Changing a nanobody against a DUF2187 domain-containing protein

An isoleucine ringed by the binder's aromatic side chains marks this site on the target, a DUF2187 domain-containing protein. The binder is a nanobody (VHH). All structures and shifts in binding here come from computation, not experiment.

Target sequence, possibly one domain of the protein: MKIGKIEIKEGDKIRFMIGIRIFIGTIKQITEYNDVIVEDLLGNIIAFKPRNAKFIQLLTEEEWNRILERYNQNKK

Starting nanobody: QVQLQESGGGLVQAGGSLRLSCAASGSTFSIDFMGWYRQAPGKEREFVAGIFSDGNTVYADSVKGRFTISRDNDTVYLQMNSLKPEDTAVYYCAARILTGDSGGLDYFYWGQGTQVTVSS

Numbering runs sequentially along each chain and follows no antibody scheme. The isoleucine is target Ile22, which lies on a strand and meets binder Phe33, Phe52, Arg96 and Phe108. Framework aromatics cover target Met17 and Ile20, while the binding loops, CDR1 to CDR3, reach Arg70 and Asn74 on a target helix. Each step changes the incumbent, the best design so far, and is compared with it.

Step 1. What does S102T do in CDR3? Prediction: Computed binding stays about level, and the incumbent stands. Neither serine nor threonine keeps a steady contact with the target, so the added methyl group appears to have nothing to rest against. Elsewhere, the backbone of binder Ser30 gains a hydrogen bond to target Asn74, without evident benefit.

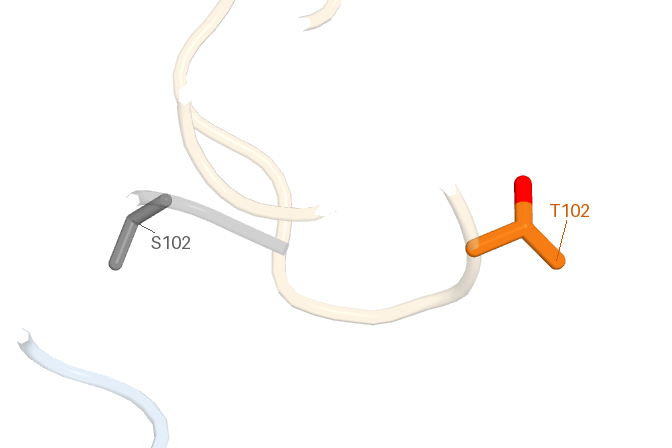
S102T, with the old binder overlaid on the new pose, has the old side chain in gray and the new in orange, while target residues, blue in close-ups, are too distant to appear. Each close-up shows one of several predicted models, with close polar atoms joined by dashes; some don't hold up in repeat predictions, and the text doesn't count them.

Step 2. How does D54L+D101N, in CDR2 and CDR3, fare? Prediction: The pair is expected to reduce affinity and is dropped. Binder Asp54 forms a salt bridge with target Arg15 and lies near the like-charged target Glu63, whereas binder Asp101 has no lasting partner. The variant cannot be placed reliably. Leucine may be ill suited to such charged surroundings, but the two changes are not separated here.

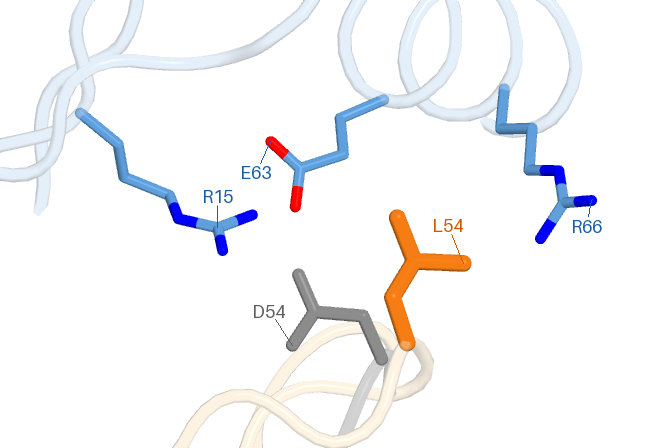
D54L is shown with target Arg15, Glu63 and Arg66.

Step 3. What follows from an aromatic ring in CDR3, through S102Y? Prediction: Expected affinity hardly moves, so Ser102 stays. The serine has no steady contact, and even the much larger tyrosine only grazes target Leu42. This suggests that binder position 102 lies at the margin of the interface.

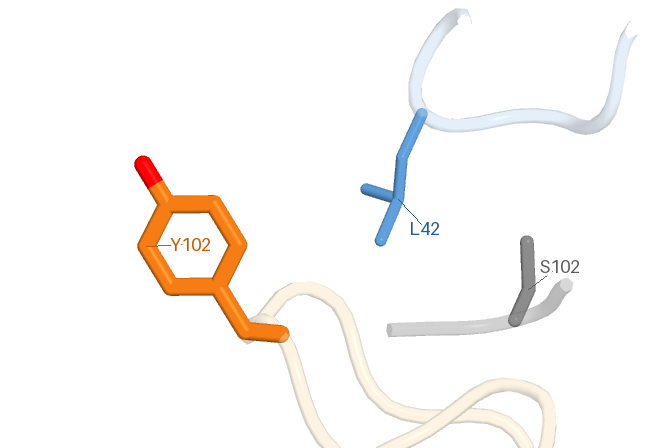
S102Y appears beside target Leu42, with the old binder overlaid on the new pose.

Step 4. What is the effect of S53Y+S102V, in CDR2 and CDR3? Prediction: The modelled interaction gets stronger, and both changes are kept. Binder Ser53 hydrogen-bonds to target Arg70, while Tyr53 lies against it, plausibly because a ring offers arginine a broad surface. Binder Val102 finds no steady partner. The backbones of binder Phe29 and Ile31 now bond to Arg70, binder Val58 meets target Gln57, and Phe29 leaves target Asn74. The contacts point toward the tyrosine, though it is not tested alone.

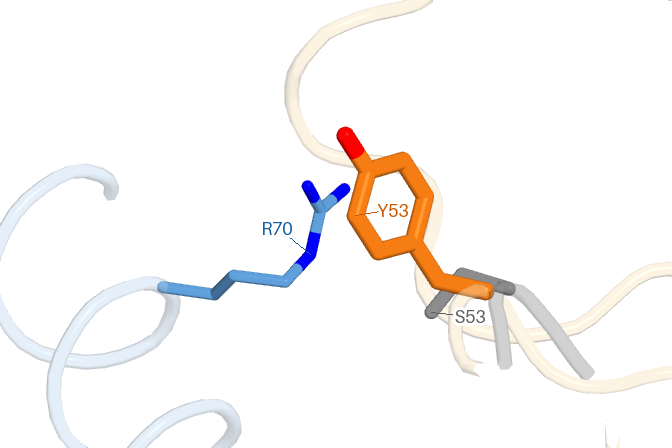
S53Y is drawn with target Arg70.

Step 5. Where does Y53G+L98I, in CDR2 and CDR3, leave the design? Prediction: It is a poorer predicted binder and is set aside. In the incumbent, Tyr53 rests on target Arg70, and Leu98 rests on target Tyr71 while its backbone bonds to target Asn74. No dependable pose emerges for the variant. Removing the ring, moving the leucine's branch nearer the backbone, or both could loosen the fit along the helix.

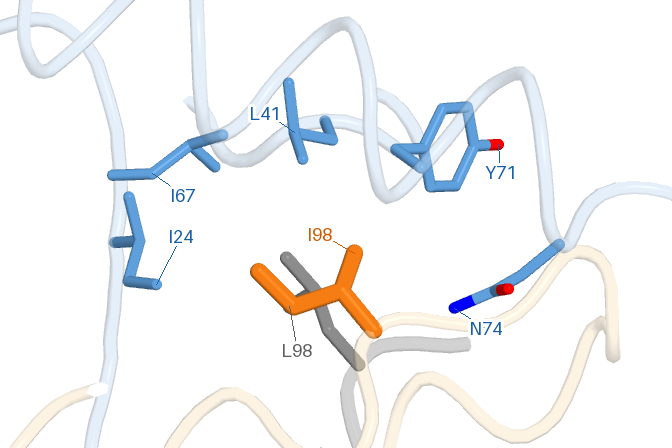
L98I is shown among target Ile24, Leu41, Ile67, Tyr71 and Asn74.

Step 6. How does D32E+D101N, in CDR1 and CDR3, compare? Prediction: Computed binding goes up, making this the incumbent. Binder Asp32 only brushes target Ile24 and Arg70, but Glu32 forms a salt bridge with Arg70, presumably thanks to its extra methylene. Binder Asn101 lightly touches target Lys75. Binder Phe29, Ser30 and Phe108 gain packing against target Asn74, Arg70 and Arg21 respectively, while the backbone bonds and the Gln57 contact from step 4 lapse. The salt bridge is a plausible contributor, though neither change is isolated.

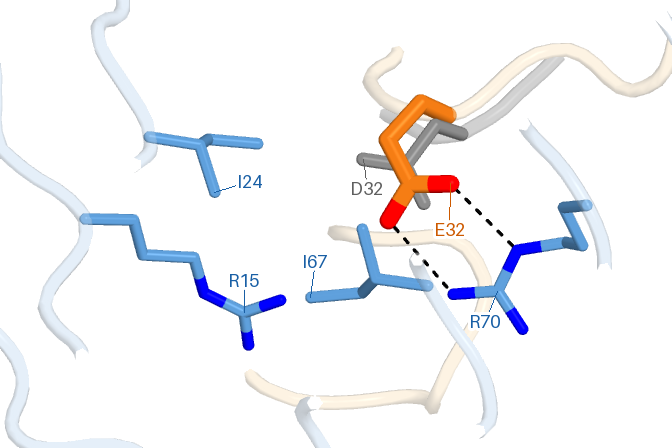
D32E appears with target Arg15, Ile24, Ile67 and Arg70.

Step 7. What happens with L98A in CDR3? Prediction: Computed binding goes down sharply, and the leucine stays. In the current model, binder Leu98 nestles against target Ile24 and Leu41, with its backbone bonded to target Asn74. The alanine variant has no trustworthy placement. Since alanine could offer the same backbone bond, the likely loss is the leucine's hydrophobic bulk.

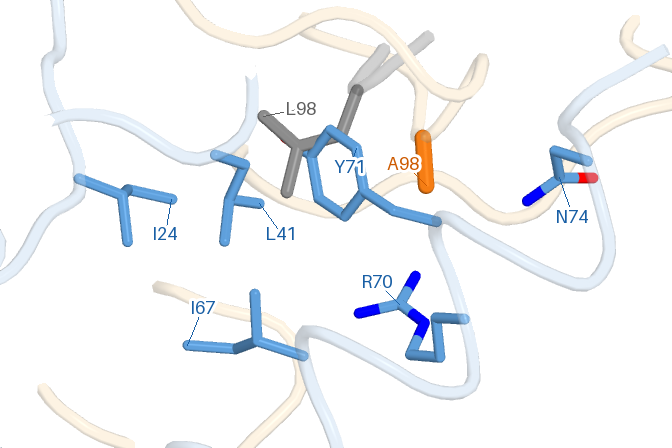
L98A is drawn among target Ile24, Leu41, Ile67, Arg70, Tyr71 and Asn74.

Step 8. And what of V58A in CDR2? Prediction: This change is expected to enhance affinity and is carried forward. Alanine touches target Phe55 as valine does, and the backbone of binder Thr57 gains a hydrogen bond to target Gln57. The smaller side chain may let CDR2 settle closer to the target strand. Binder Ser30 and Phe108 give up their packing against target Arg70 and Arg21 respectively.

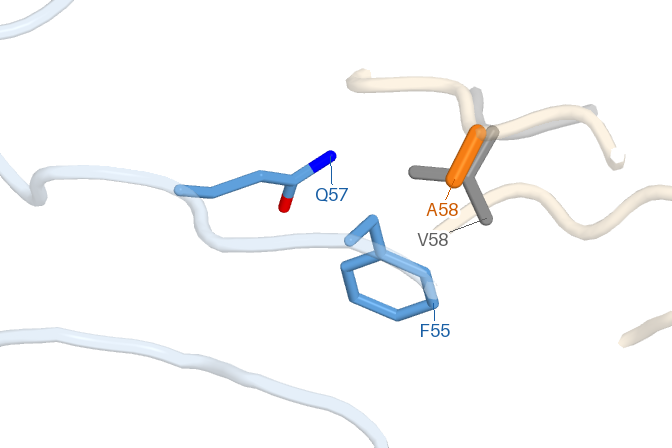
V58A is shown beside target Phe55 and Gln57.

Step 9. What does a hydroxyl added by F52Y do in CDR2? Prediction: The modelled interaction gets much weaker, so the incumbent remains. Binder Phe52 sits among target Arg15, Ile22 and Phe55. The tyrosine variant cannot be positioned with confidence, leaving its contacts unknown. A hydroxyl might crowd this space or be buried without a hydrogen-bond partner.

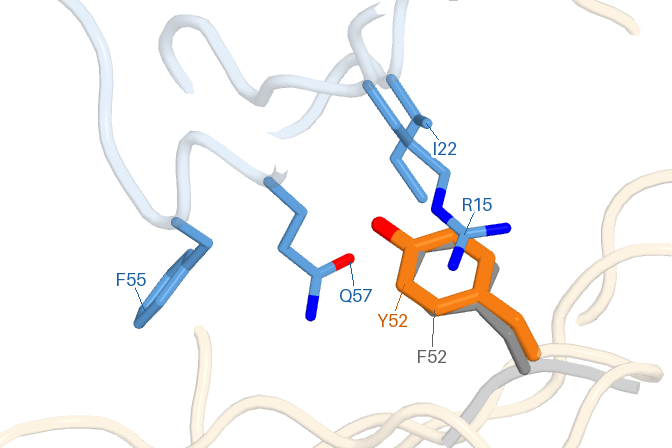
F52Y appears among target Arg15, Ile22, Phe55 and Gln57.

Step 10. How does the design respond to F33S+A58P, in CDR1 and CDR2? Prediction: It is far inferior by the score, and neither change is kept. Binder Phe33 covers target Ile22, and binder Ala58 touches target Phe55, but the variant yields no reliable complex. Serine removes hydrophobic surface and proline restricts the backbone, so either could be responsible.

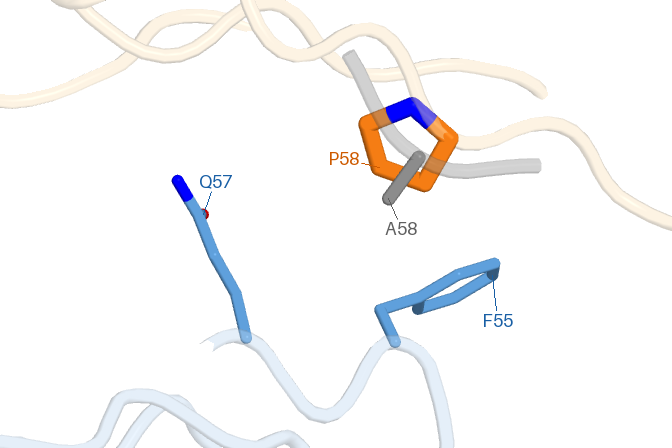
A58P is drawn with target Phe55 and Gln57.

Step 11. What comes of R96S+T99N, both in CDR3? Prediction: The result is a much better predicted binder and becomes the incumbent. Binder Arg96 lies against target Ile22 and bonds to its backbone, whereas Ser96 has no steady contact. Binder Thr99 skims target Tyr71 and Asn74, and Asn99 skims only Tyr71. The gains lie elsewhere in the loop: Leu98 meets target Arg70, the Gly100 backbone bonds to target Tyr71, and Gly103 bonds backbone to backbone with target Leu41. Losing the bulky arginine may let CDR3 reseat itself, but the credit belongs to the pair.

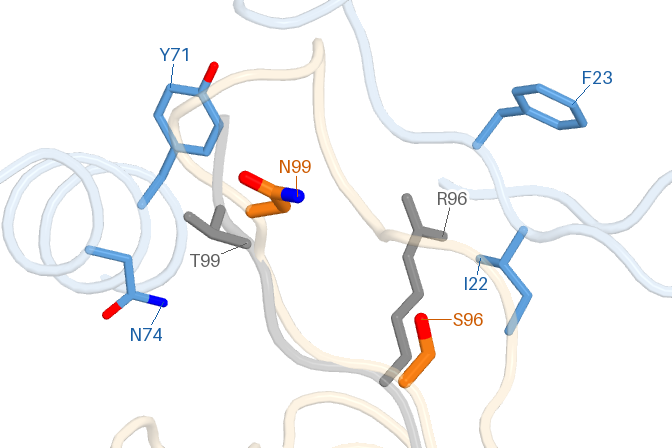
R96S+T99N is shown with target Ile22, Phe23, Tyr71 and Asn74.

Step 12. What does Y53E+G103Y do across CDR2 and CDR3? Prediction: It is expected to reduce affinity greatly and is discarded. Binder Glu53 keeps the packing against target Arg70 and adds a salt bridge, and binder Asp106 gains another with target Arg21. However, binder Tyr103 leans on target Asn44 in place of the glycine's backbone bond to target Leu41, and binder Leu98 parts from Arg70. A disturbed CDR3 may outweigh the new charge pairs, although losing the ring at position 53 could also matter.

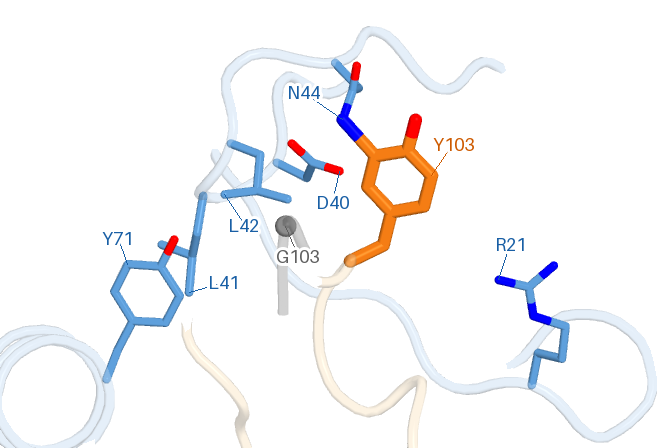
G103Y appears with target Arg21, Asp40, Leu41, Leu42, Asn44 and Tyr71.

Step 13. How does F108H in CDR3 fare? Prediction: It is superior by the score and is adopted. Binder Phe108 presses against target Ile20 and Ile22. Histidine keeps the Ile22 contact and hydrogen-bonds to the Ile20 backbone, so a polar ring seems to suit this mix of hydrophobic side chain and accessible main chain. Binder Tyr107 and the Leu105 backbone also gain bonds to target Arg21, while Leu105 leaves target Ile24.

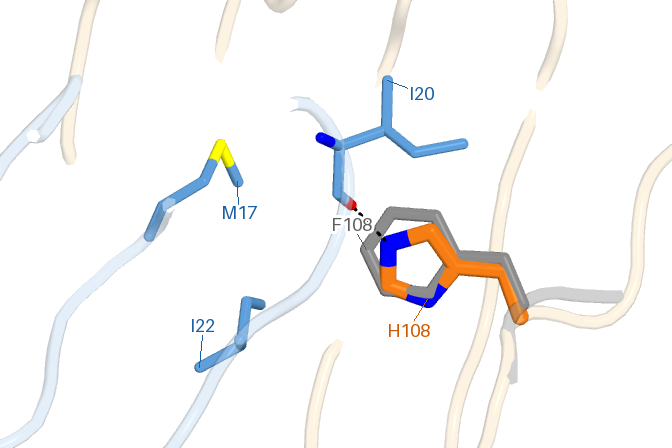
F108H is drawn beside target Met17, Ile20 and Ile22.

Step 14. What follows from a positive charge in CDR3, through L98K? Prediction: Computed binding goes down steeply, and Leu98 is retained. The leucine fits against target Ile67, Arg70 and Tyr71, with a backbone bond to target Asn74. Lysine contacts Tyr71 and Asn74 and bonds to the Tyr71 backbone, but loses the packing against Ile67 and Arg70. Despite some new contacts elsewhere, binder Tyr37 and Gly100 lose their bonds to target Ile20 and Tyr71. This helix face apparently prefers a nonpolar side chain.

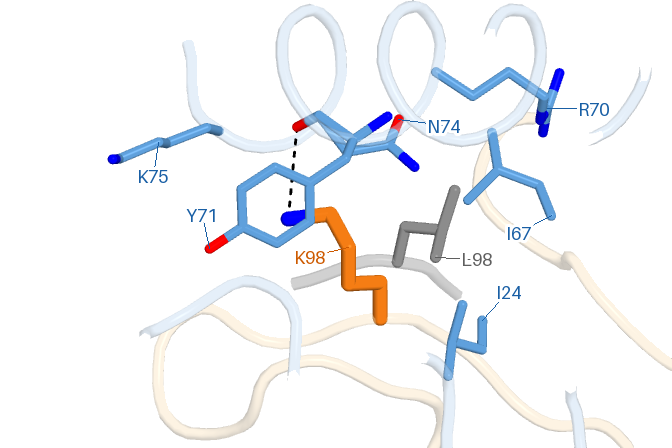
L98K is shown among target Ile24, Ile67, Arg70, Tyr71, Asn74 and Lys75.

Step 15. What happens when D54N removes a charge from CDR2? Prediction: The modelled interaction is about as strong as before, and Asp54 stays. The aspartate pairs with target Arg15 but sits near the negative target Glu63. Asparagine trades that salt bridge for a hydrogen bond to Glu63, so the lost attraction may be offset by the new bond and the relief of repulsion.

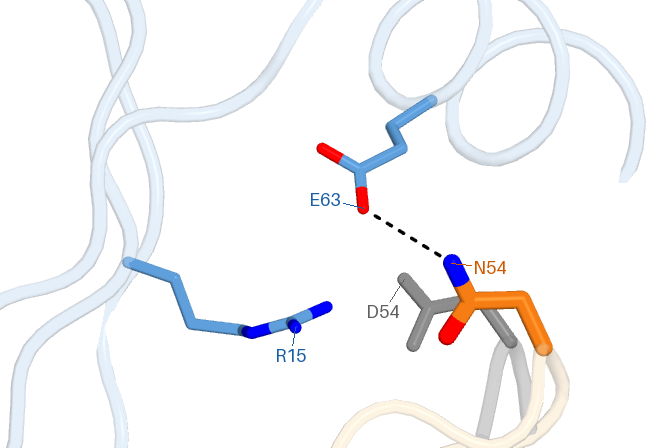
D54N appears with target Arg15 and Glu63.

Step 16. How does F33V+T57S, in CDR1 and CDR2, compare? Prediction: This is a much poorer predicted binder and is not kept. Binder Val33 still touches target Ile22, though it is smaller than the ring it replaces. Binder Ser57 lacks the threonine's backbone bond to target Gln57. CDR3 gains packing against target Ile24 and Arg21 but loses its hydrogen bonds to target Leu41 and Arg21. The disturbance seems to spread, and neither change can be singled out.

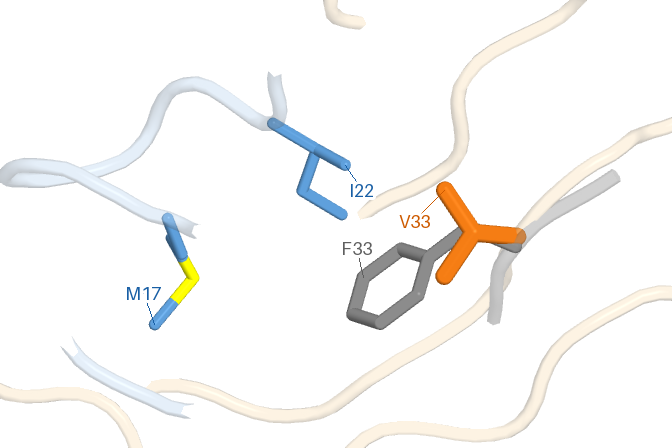
F33V is drawn with target Met17 and Ile22.

Step 17. What is the effect of G103V in CDR3? Prediction: The modelled interaction gets weaker, so the glycine remains. Valine rests against target Asp40, but the backbone bond to target Leu41 disappears. Binder Leu98 loses target Arg70, and binder Leu105 and Tyr107 lose their bonds to target Arg21, although Leu105 gains a backbone pairing with target Ile22. As the Leu41 bond also vanishes with tyrosine here, glycine probably permits a loop shape that bulkier residues resist.

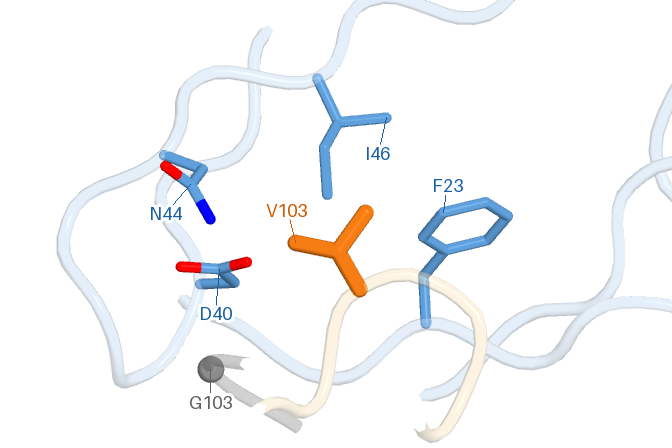
G103V is shown with target Phe23, Asp40, Asn44 and Ile46, with the old binder overlaid on the new pose.

The best design overall is the incumbent from step 13, carrying D32E+S53Y+V58A+R96S+T99N+D101N+S102V+F108H. It is a far better predicted binder than the start, and its interface is modelled with confidence.

Final nanobody: QVQLQESGGGLVQAGGSLRLSCAASGSTFSIEFMGWYRQAPGKEREFVAGIFYDGNTAYADSVKGRFTISRDNDTVYLQMNSLKPEDTAVYYCAASILNGNVGGLDYHYWGQGTQVTVSS

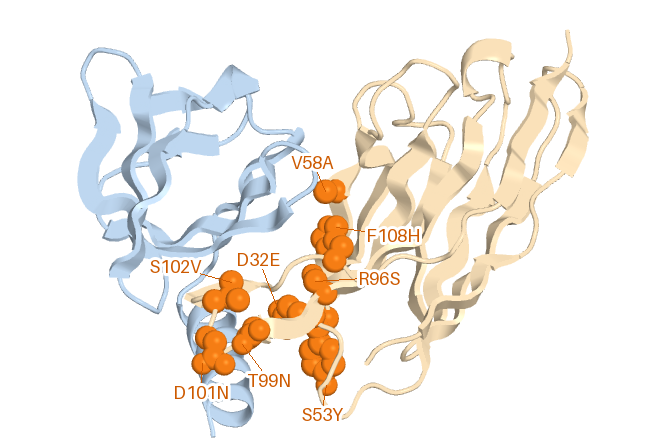
The whole final complex shows the target in pale blue and the binder in pale orange, with side chains that differ from the start as orange spheres.

The predictions favor aromatic cover for the target's hydrophobic patch of Met17, Ile20, Ile22 and Phe55. Binder Phe33 and Phe52 supply it together with framework Tyr37, Phe47 and Trp110, though the framework is never varied and Phe33 is changed only in pairs. Around this patch, the models prefer a small alanine at binder position 58 and a hydrogen-bonding histidine at 108.

On the target helix, they favor binder Leu98 against Ile67, Arg70 and Tyr71, with binder Glu32 and Tyr53 offering Arg70 a negative charge and a ring, each introduced alongside another change. CDR3 does best with Ser96 and Asn99 together and with glycine at 103, in a shape that bonds to target Arg21, Leu41 and Tyr71. Binder position 54 accepts aspartate or asparagine, and 102 seems tolerant.

The predictions argue against a hydroxyl on binder Phe52, a small or positively charged residue at 98, and bulk at 103. They also caution against judging a design by its new salt bridges when it gives up packing and backbone hydrogen bonds at the same time.